Antibody Fv variants against an arthropod receptor-type protein kinase

The target is a receptor-type protein kinase from Arthropoda, possibly a single domain of it: MSSISAQGVVERASAELTKRINGLGLRTSKHHVHSLPNLTVLSLSGCSKVTDDGVELIAENLPRLRSLDLSWCSRITDAALEYIACDLNNLEELTLDRCVHITDIGVGYISTMVSLSALFLRWCSQLRDFGLQHLCVMRSLQVLSVAGCPLLTSSGLSSLIQLRHLHELELTNCPGTSRELFDYLREHLPRCLIIE

The starting Fv, with each chain numbered sequentially: VH: QVQLVQSGAEVKKPGSSVKVSCKASGYTFTKIGISWVRQAPGQGLEWIGGINPSFGVANYNAKFQGRVTITVDKSTTTAYMELSSLRSEDTAVYFCARLPEGNYYGYMEVWGQGTTVTVSS VL: DIQMTQSPSSLSASVGDRVTITCKASQSIVKRLAWYQQKPGKAPKFLIYAANNLHSGVPDRFSGSGSGTDFTLTISSLQPEDFATYFCQQYFFFPVTFGQGTKLEIK

Folding the sequences together gives this model.
């Protein structure tokens, strides 16, 4: 049996962060490594090798994150979302576009995050109406995208009217939508921009 | 004030179908989901499925998929559950229940009185 | 499906006793748990949502606790009208599921 030590997982996550910083043309040094715990914005978009264990280390070591983008991190599952919900208590924006292995369970964990105001779940192929029920408790949520989610129906999407502070809702490429649904959403969320 | 009133008891033969009604009153029917739950004699509770009355789209427990149809009639504020290909194991009390406002999955705040369905030859 | 396991399956207690019923989920359901009381020949009566929030009109001798997988319903001072079967129910993941019930007999 092989296992990756906590030290080894931390070192891999740190190496990925350093590589991202270097890709922006910034010099890295030992002083920059000491500054990482204050990081407020992290994008790992397209980092297809990031795992749930990598997300665990990010959540444990970067508690001041306000924005996290894990788009196209196709190896993460609901376990990563639990780590995020438990440790990233300041997170305001979370992008999970094309995280094809997350389910309604992971969304249930995310629904406990009181600071979250923007959530992007585009092309999350396993998200169902029950996951939308979880999101309806998120009173701080202002921006939601579930564009391209193939399993959502008008029944589930209609419950989003409970998000009274929602001011942007993207439903592009959702086969479960209809003219009747868009009319219903606009009637009950008159200040919300509905993107068809 | 909120009431769910169900249709009366039914005795059915194996292989037939039963359709139970649930008349809702005292609240805005289209805002709140209806679930169906059954209880076999001496047994626990089993969720059958639920429906959003606004859009008429039902979801079912996989155990019943293919044998159950849940519908609503908005004009009479009535929900229906139809179970086909009945077997003796389907003998149970069938309940409708309404959910908290805006939900159609979840916990069940108000229950109908139950409809006893007996399947015997 | 998330399995809900209650214990004990039945229980006898006297008026005035403190009674505790447990409910265990096969995986974390956070606090998405409800409790119901059912008397013979009647529909279930809703008691508690979100593990520990009493529904309006439920006597304050009833309380709920727990998070994750382990949950408890407590009746602090048992009354004669509390004779019933008690069910837990998770509403965290589809399909919603119930515990098998705990029958409480007053002796």
């Amino acid at each position: 049996m092989s296992s990756i030590s906590a030290q080894g997982v931390v070192e891999r996550a740190s190496a990925e962060l350093t590589k991202r910083i270097n890709g922006l043309g910034l010099r890295t040094s030992k002083h920059h490594v000491h500054s990482l715990p204050n990081l407020t914005v992290l994008s790992l978009s397209g980092c297809s090798k990031v795992t749930d264990d990598g997300v665990e280390l990010i959540a444990e070591n970067l508690p001041r994150l306000r924005s996290l983008d894990l788009s196209w991190c196709s190896r993460i599952t609901d376990a990563a979302l639990e780590y995020i919900a438990c440790d990233l208590n300041n997170l305001e924006e979370l992008t999970l576009d094309r995280c094809v292995h997350i389910t309604d369970i992971g969304v249930g964990y995310i629904s406990t995050m009181v600071s979250l105001s923007a959530l992007f779940l585009r092309w999350c192929s396993q998200l169902r109406d029950f996951g939308l029920q979880h999101l309806c408790v998120m009173r701080s949520l202002q921006v939601l995208s579930v564009a391209g989610c193939p399993l959502l129906t008008s029944s589930g999407l209609s419950s989003l009217i409970q998000l009274r502070h929602l001011h942007e809702l993207e439903l592009t490429n959702c086969p479960g939508t209809s003219r009747e649904l868009f009319d219903y959403l606009r009637e009950h969320l008159p200040r919300c921009l509905i993107i068809e | 004030q909120v009431q769910l009133v169900q249709s009366g008891a039914e005795v059915k033969k194996p292989g037939s179908s039963v359709k139970v009604s649930c008349k809702a009153s005292g609240y805005t029917f289209t805002k709140i989901g209806i679930s169906w739950v059954r209880q076999a004699p001496g047994q626990g509770l089993e969720w059958i499925g639920g429906i959003n009355p606004s859009f008429g789209v039902a979801n079912y427990n996989a155990k019943f998929q293919g044998r159950v149809t849940i519908t609503v009639d908005k004009s009479t504020t009535t929900a229906y559950m139809e179970l086909s290909s009945l077997r003796s194991e389907d003998t149970a009390v069938y309940f409708c229940a309404r959910l908290p406002e805006g939900n159609y999955y979840g916990y069940m705040e108000v229950w109908g009185q139950g409809t006893t369905v007996t399947v015997s030859s | 499906d998330i399995q809900m396991t209650q214990s004990p399956s039945s229980l006898s207690a006297s008026v005035g006793d403190r009674v505790t019923i447990t409910c265990k989920a096969s995986q974390s359901i956070v606090k998405r748990l409800a409790w119901y009381q059912q008397k013979p020949g009647k529909a279930p009566k809703f008691l508690i949502y979100a593990a520990n929030n009493l529904h309006s009109g439920v006597p304050d001798r009833f309380s709920g606790s727990g998070s994750g997988t382990d949950f408890t319903l407590t009746i602090s001072s048992l009354q004669p009208e509390d004779f019933a079967t008690y069910f837990c129910q998770q509403y965290f993941f589809f399909p919603v599921t119930f515990g098998q019930g705990t029958k409480l007999e007053i002796k």

Every structure and binding outcome here is computed rather than measured.

Trial 1 is heavy Y104A + light V30A. Heavy Tyr104 rests against target Ser155 and Gly156, and light Val30 against target Tyr109. Compared with the starting design, the pair produces roughly equivalent predicted binding. Heavy Ala104 only grazes target Gln133, light Ala30 has no lasting partner, and some other heavy-chain contacts fade. Neither original side chain seems essential here, and the starting design stays.

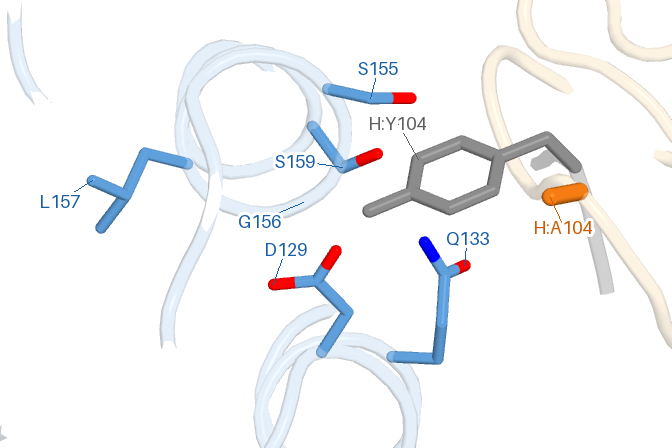
Heavy Y104A with target Asp129, Gln133, Ser155 and Gly156, showing the old side chain in gray, the new one in orange and target residues in blue. Only one of the repeated predictions is pictured each time, with dashes for its possible hydrogen bonds; some don't hold up in repeat predictions, and the text doesn't count them.

Trial 2 is light F94I, replacing a ring that lies against target Phe130. This variant is expected to show far weaker binding than the starting design. It has no reliably modelled placement, so its contacts cannot be read. Perhaps a beta-branched side chain fits this spot poorly.

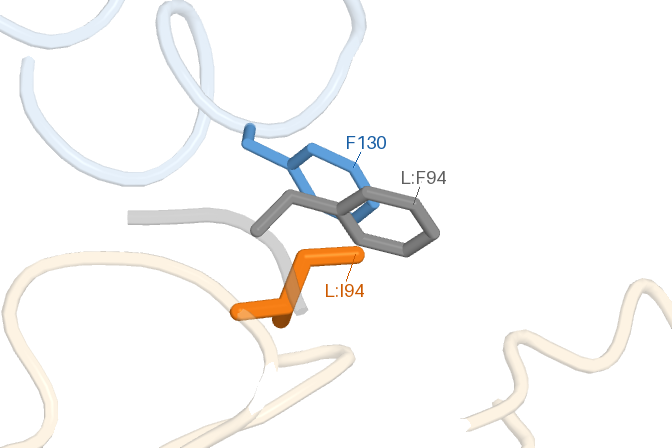
Light F94I beside target Phe130.

Trial 3, light F94E, swaps that same partner of target Phe130 for an acid. Predicted binding after the substitution: greatly improved. Light Glu94 still leans on target Phe130 and adds a salt bridge to target Arg128, which may outweigh the repulsion from nearby target Asp104. This becomes the best design so far.

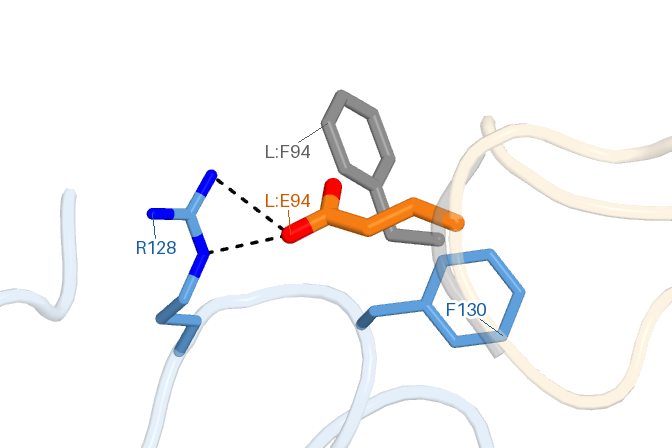
Light F94E with target Arg128 and Phe130.

Trial 4 is heavy F55N + heavy N103D + heavy Y105E + light R32F. Heavy Phe55 covers target Ser154, Ser155, Ser158, Glu180, Leu181 and Tyr184. Heavy Asn103 touches target Gln133, heavy Tyr105 lies across target Asp129, Phe130 and Gln133, and light Arg32 hydrogen-bonds to target Ser111. As for binding, the set is predicted to hurt it badly. No dependable complex emerges. Removing two rings and putting acid near target Asp129 are plausible causes, but they cannot be separated.

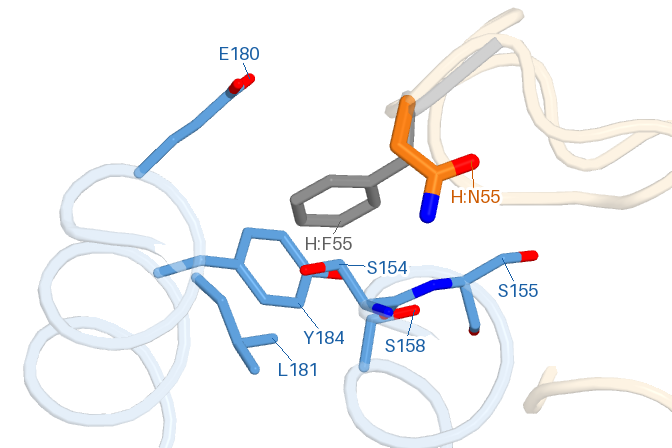
Heavy F55N, laid onto the earlier design's pose, with target Ser154, Ser158, Glu180, Leu181 and Tyr184.

Trial 5 is heavy Y104F + light F93A. In the best design so far, heavy Tyr104 touches target Ser155 and hydrogen-bonds to target Asp129 and, through its backbone, Gln133. Light Phe93 sits against target Asp104 and Ile105. Following these substitutions, modelled binding is enhanced, and both are carried forward. Heavy Phe104 keeps the backbone bond and now meets target Ser159, while light Ala93 just brushes target Ile105 and Phe130. The ring may settle better without its hydroxyl, though the contacts don't clearly explain the gain.

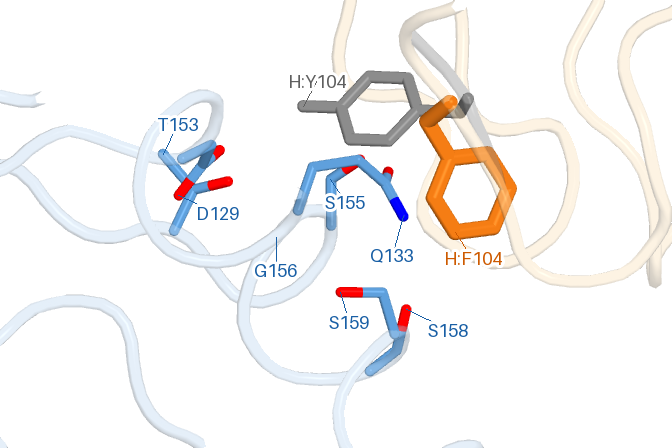
Heavy Y104F with target Asp129, Gln133, Ser155 and Ser159.

Trial 6 examines heavy N52E + heavy F55R + light S28Y + light E94D. Heavy Asn52 hydrogen-bonds to target Ser155 and Ser158, beside the patch under heavy Phe55. Light Ser28 grazes target Tyr109, and light Glu94 rests on target Phe130, by now without a steady salt bridge. Predicted binding is sharply diminished by the set. Light Tyr28 gains contact with target Tyr109 and light Asp94 keeps target Phe130, but both new heavy residues hardly reach the surface. Losing the hold on the target's serines probably dominates.

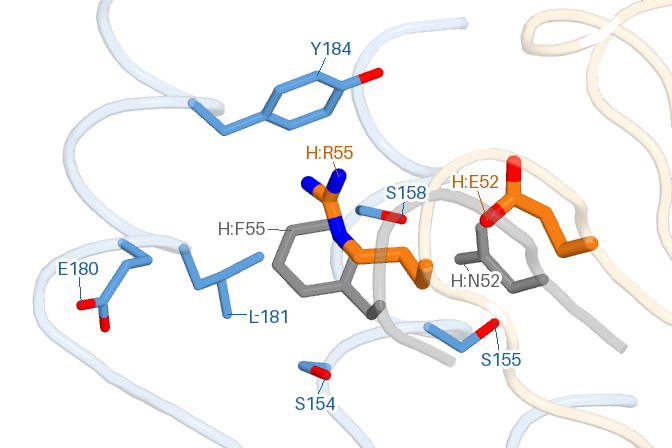
Heavy F55R + heavy N52E with target Ser154, Ser155, Ser158 and Tyr184.

Trial 7 is heavy V57I + heavy G106N + light R32Y + light A93S. Heavy Val57 touches target Thr153 and Ser155, and heavy Gly106 has no regular partner. Light Arg32 hydrogen-bonds to target Ser111 and His134, and light Ala93 skims target Ile105 and Phe130. Compared with the best design so far, these produce much looser computed binding. Light Tyr32 keeps both hydrogen bonds, heavy Ile57 keeps only target Ser155, and the other new residues make glancing contact. Heavy Tyr105 slips off target Asp129, and light Val30 off target Thr112. These modest shifts don't fully explain so large a drop.

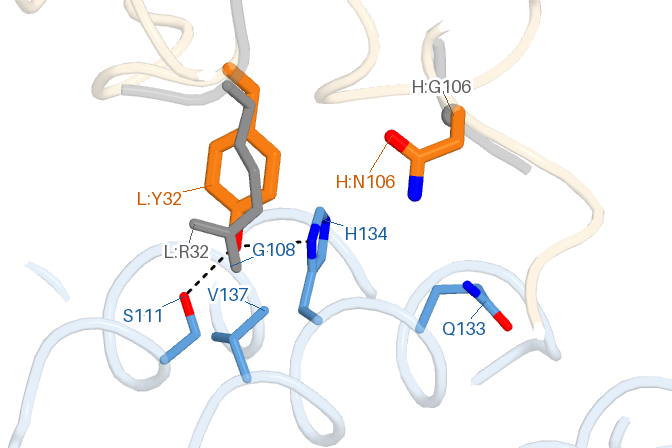
Light R32Y + heavy G106N with target Ser111, Gln133 and His134.

Trial 8 is heavy P100G + heavy G106N + light R32F + light A93S. Heavy Pro100 and Gly106 make no sustained target contact, and the two light residues start as in trial 7. The variant is expected to bind far more weakly than the best design so far. Light Phe32 lies against target His134 but loses the hydrogen bonds, and heavy Asn106 grazes target Gln133. Replacing a proline and a glycine may also disturb the shape of heavy CDR3.

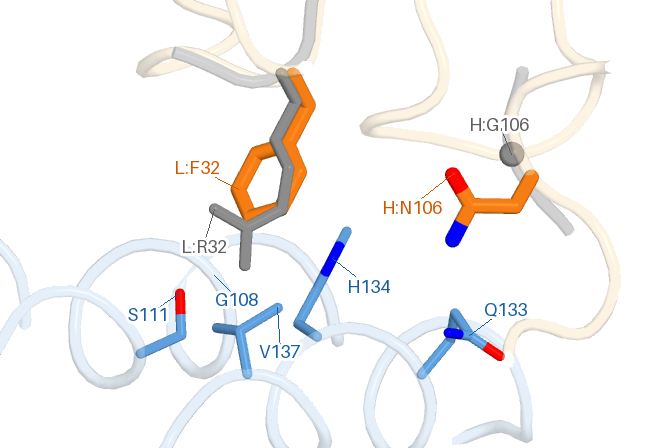
Light R32F + heavy G106N with target Ser111, Gln133, His134 and Val137.

Trial 9 is light Y91D + light E94F. Light Tyr91 brushes target Phe130 and His134, while light Glu94 rests on target Phe130 near Asp104. Modelled binding after the pair: reduced. Both new residues keep similar contact with those target rings, but light Val96 loses target Phe130 and heavy Tyr105 loses target Asp129. This fits trial 3's preference for glutamate, although light Y91D may contribute.

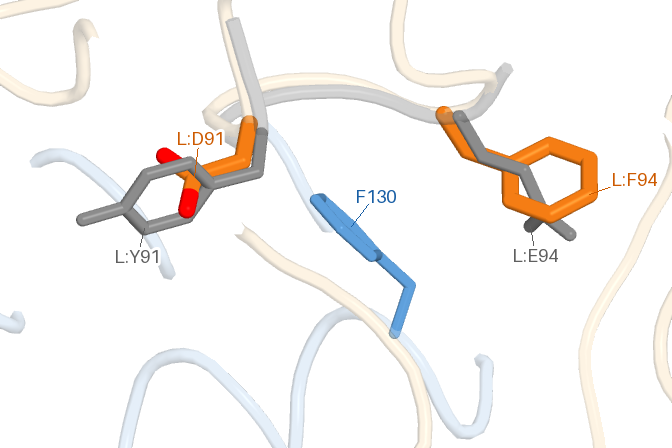
Light E94F + light Y91D with target Phe130.

For trial 10, let's take heavy F55Y + heavy Y105V. Heavy Phe55 spans the target's serines and its Glu180, Leu181 and Tyr184, and heavy Tyr105 covers target Asp129, Phe130 and Gln133. The pair is predicted to hurt binding. Heavy Tyr55 retains only the serines, and heavy Val105 touches target Phe130, with a backbone bond to target Gln133. Both footprints shrink, which likely accounts for the loss.

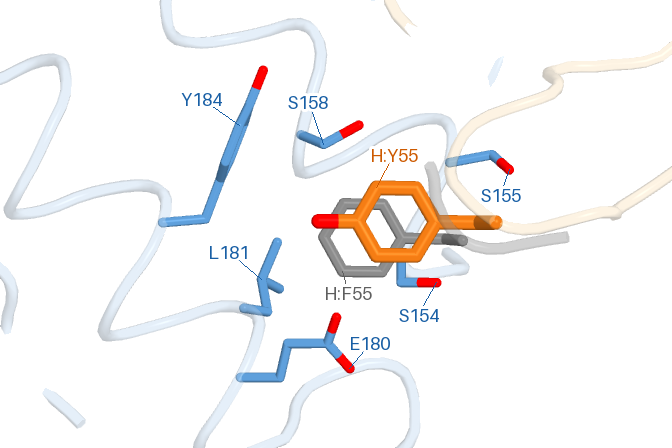
Heavy F55Y with target Ser154, Ser155, Ser158, Glu180, Leu181 and Tyr184.

Trial 11 is light R32F + light A93S, replacing the arginine bonded to target Ser111 and His134 and the alanine near target Ile105 and Phe130. Following these substitutions, computed binding is reduced. Light Phe32 again contacts target His134 without hydrogen bonds, light Ser93 skims target Phe130, and light Phe92 stops pressing on target His134. The missing bonds may matter, although keeping them did not rescue trial 7. Trial 8 falls further, suggesting that its heavy-chain pair carries a cost of its own.

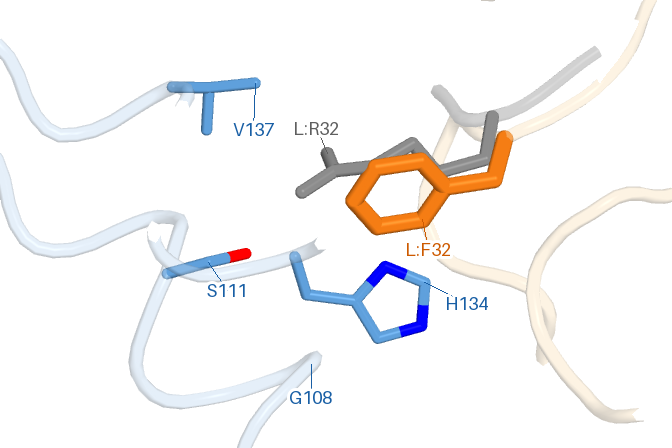
Light R32F with target Gly108, Ser111, His134 and Val137.

Trial 12 examines heavy S54K + light R32K + light N52S + light F92L. Heavy Ser54 just reaches target Glu180, light Arg32 bonds to target Ser111 and His134, and light Asn52 has no steady partner. Light Phe92 lies on target Ile105, Gly108, Tyr109 and His134. Predicted binding is enhanced by the set, making this the best design so far. Heavy Lys54 forms a salt bridge with target Glu180 and lies along target Tyr184. Light Lys32 keeps both hydrogen bonds and also presses on target His134. Light Leu92 holds that histidine only through a backbone bond but keeps its other partners, and light Ser52 stays clear. The salt bridge is an appealing explanation, but no substitution is isolated.

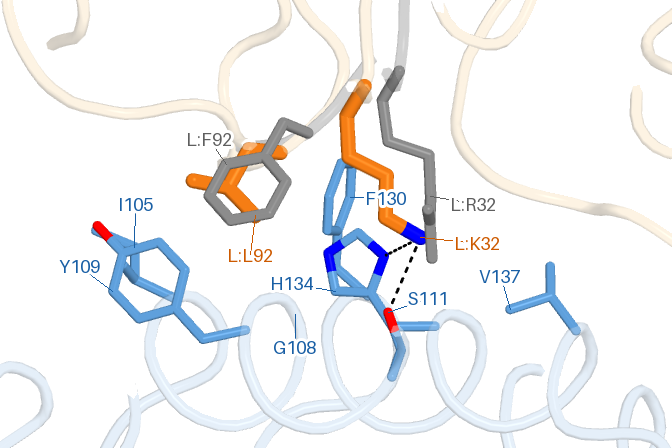
Light F92L + light R32K with target Ile105, Gly108, Tyr109, Ser111 and His134.

Trial 13 is heavy F55A, at a ring that now touches target Ser154, Ser158, Glu180 and Leu181. Compared with the best design so far, it produces looser modelled binding. Heavy Ala55 reaches only target Ser155, presumably because a methyl group cannot bridge the two target helices.

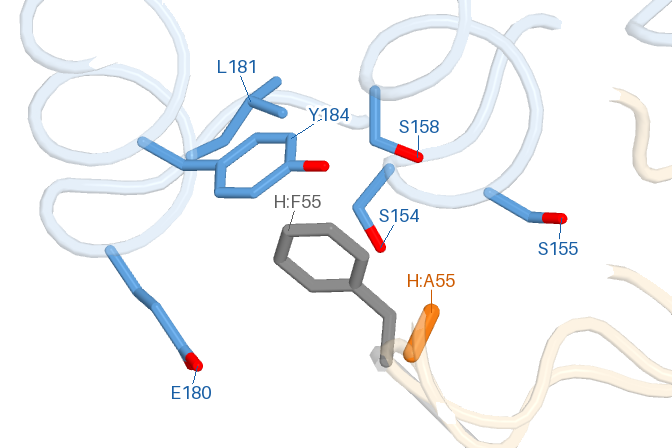
Heavy F55A with target Ser154, Ser155, Ser158, Glu180 and Leu181.

Trial 14 is heavy K31S + heavy Y105K + heavy G106K + light K32N. Heavy Lys31 grazes target His188, and heavy Gly106 grazes target Phe130. Heavy Tyr105 covers target Phe130 and Gln133 and hydrogen-bonds to target Asp129 and Ser155, while light Lys32 bonds to target Ser111 and His134. The variant is expected to show weaker binding than the best design so far. Heavy Lys106 picks up target Gln133, but heavy Lys105 and light Asn32 keep only faint contact, and heavy Ser31 none. Heavy Asn103 also loses target Gln133 and Gln162. The lost ring and hydrogen bonds are the likely cost.

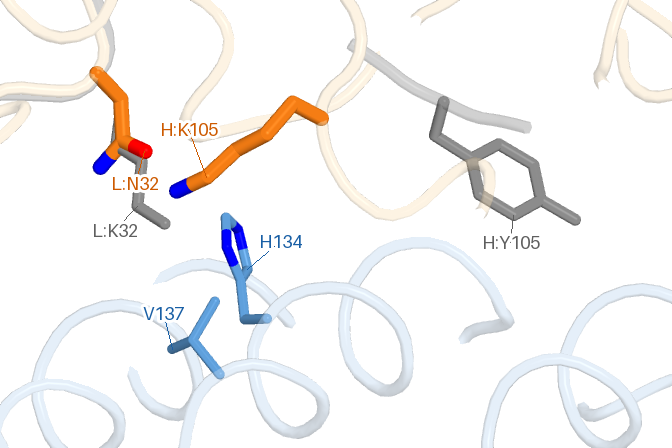
Heavy Y105K + light K32N with target His134 and Val137, the old binder laid onto the new pose.

Trial 15 is heavy F55L + light S52N. Heavy Phe55 sits on the same patch as in trial 13, and light Ser52 has no lasting target contact. Predicted binding after the pair: greatly reduced. Heavy Leu55 touches only target Ser155, heavy Lys54 loses target Tyr184, and light Asn52 remains unengaged. Leucine seems a poor stand-in for the flat ring, though the contacts don't settle why this pair fares worse than alanine alone.

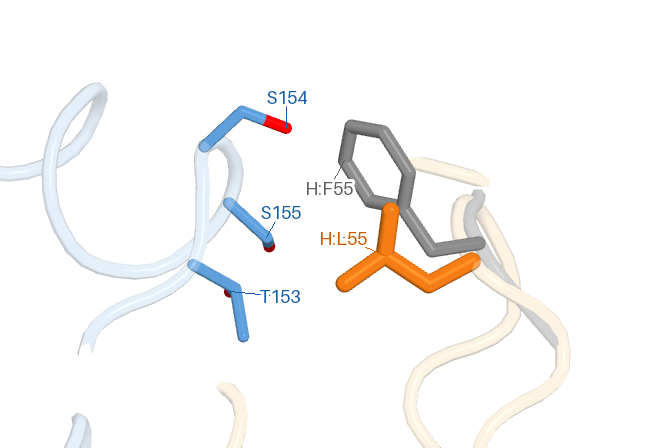
Heavy F55L with target Thr153, Ser154 and Ser155, the old binder laid onto the new pose.

For trial 16, consider heavy F55R, again replacing the ring on target Ser154, Ser158, Glu180 and Leu181. It is predicted to hurt binding severely. The variant has no trustworthy placement on the target. Even with target Glu180 nearby, this patch apparently suits a nonpolar ring better than a flexible cation.

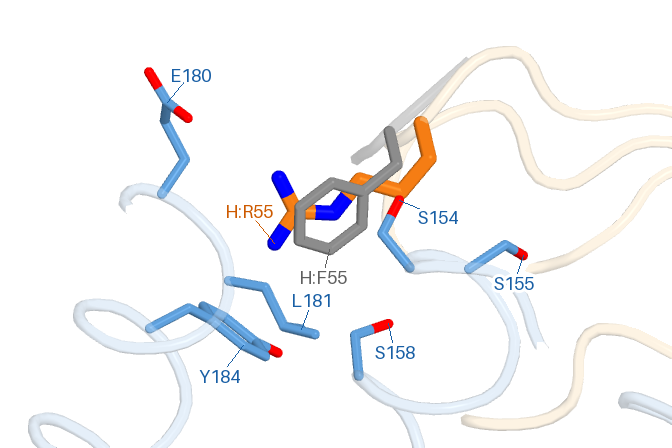
Heavy F55R with target Ser154, Ser158, Glu180, Leu181 and Tyr184.

The overall best is the trial 12 design, predicted to bind far better than the start. It carries heavy S54K + heavy Y104F + light R32K + light N52S + light F92L + light F93A + light F94E.

Its sequence: VH: QVQLVQSGAEVKKPGSSVKVSCKASGYTFTKIGISWVRQAPGQGLEWIGGINPKFGVANYNAKFQGRVTITVDKSTTTAYMELSSLRSEDTAVYFCARLPEGNFYGYMEVWGQGTTVTVSS VL: DIQMTQSPSSLSASVGDRVTITCKASQSIVKKLAWYQQKPGKAPKFLIYAASNLHSGVPDRFSGSGSGTDFTLTISSLQPEDFATYFCQQYLAEPVTFGQGTKLEIK

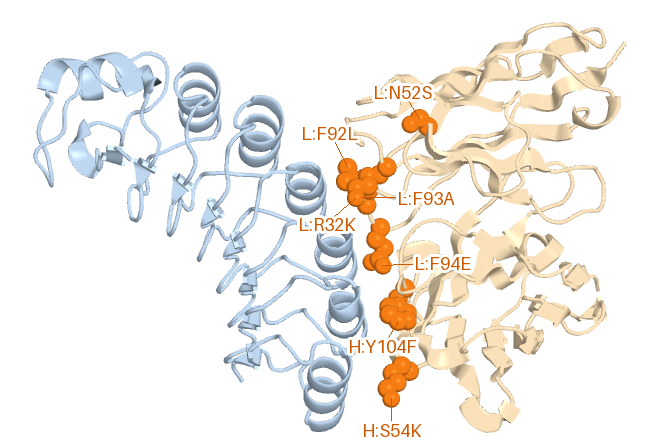
The whole final complex, with the target pale blue, the binder pale orange and side chains that differ from the start as orange spheres.

On the heavy chain, the predictions favor phenylalanine at 55, bridging target Ser154 and Ser158 to Glu180 and Leu181. With evidence only from combined substitutions, they also favor heavy Tyr105 across target Asp129, Phe130 and Gln133, heavy Asn52 bonding to the target's serines, heavy Asn103 bonding to target Gln162, and heavy Lys54 facing target Glu180.

On the light chain, the clearest predicted preference is glutamate at 94, beside target Phe130. Combined substitutions also support lysine or arginine at 32 for target Ser111 and His134, and a hydrophobic residue at 92 against target Ile105 and Tyr109, while alanine suffices at 93. The predictions argue against replacing heavy Phe55 or putting isoleucine at light 94 and, less directly, against aromatics at light 32, losing the ring at heavy 105, or enlarging heavy Gly106.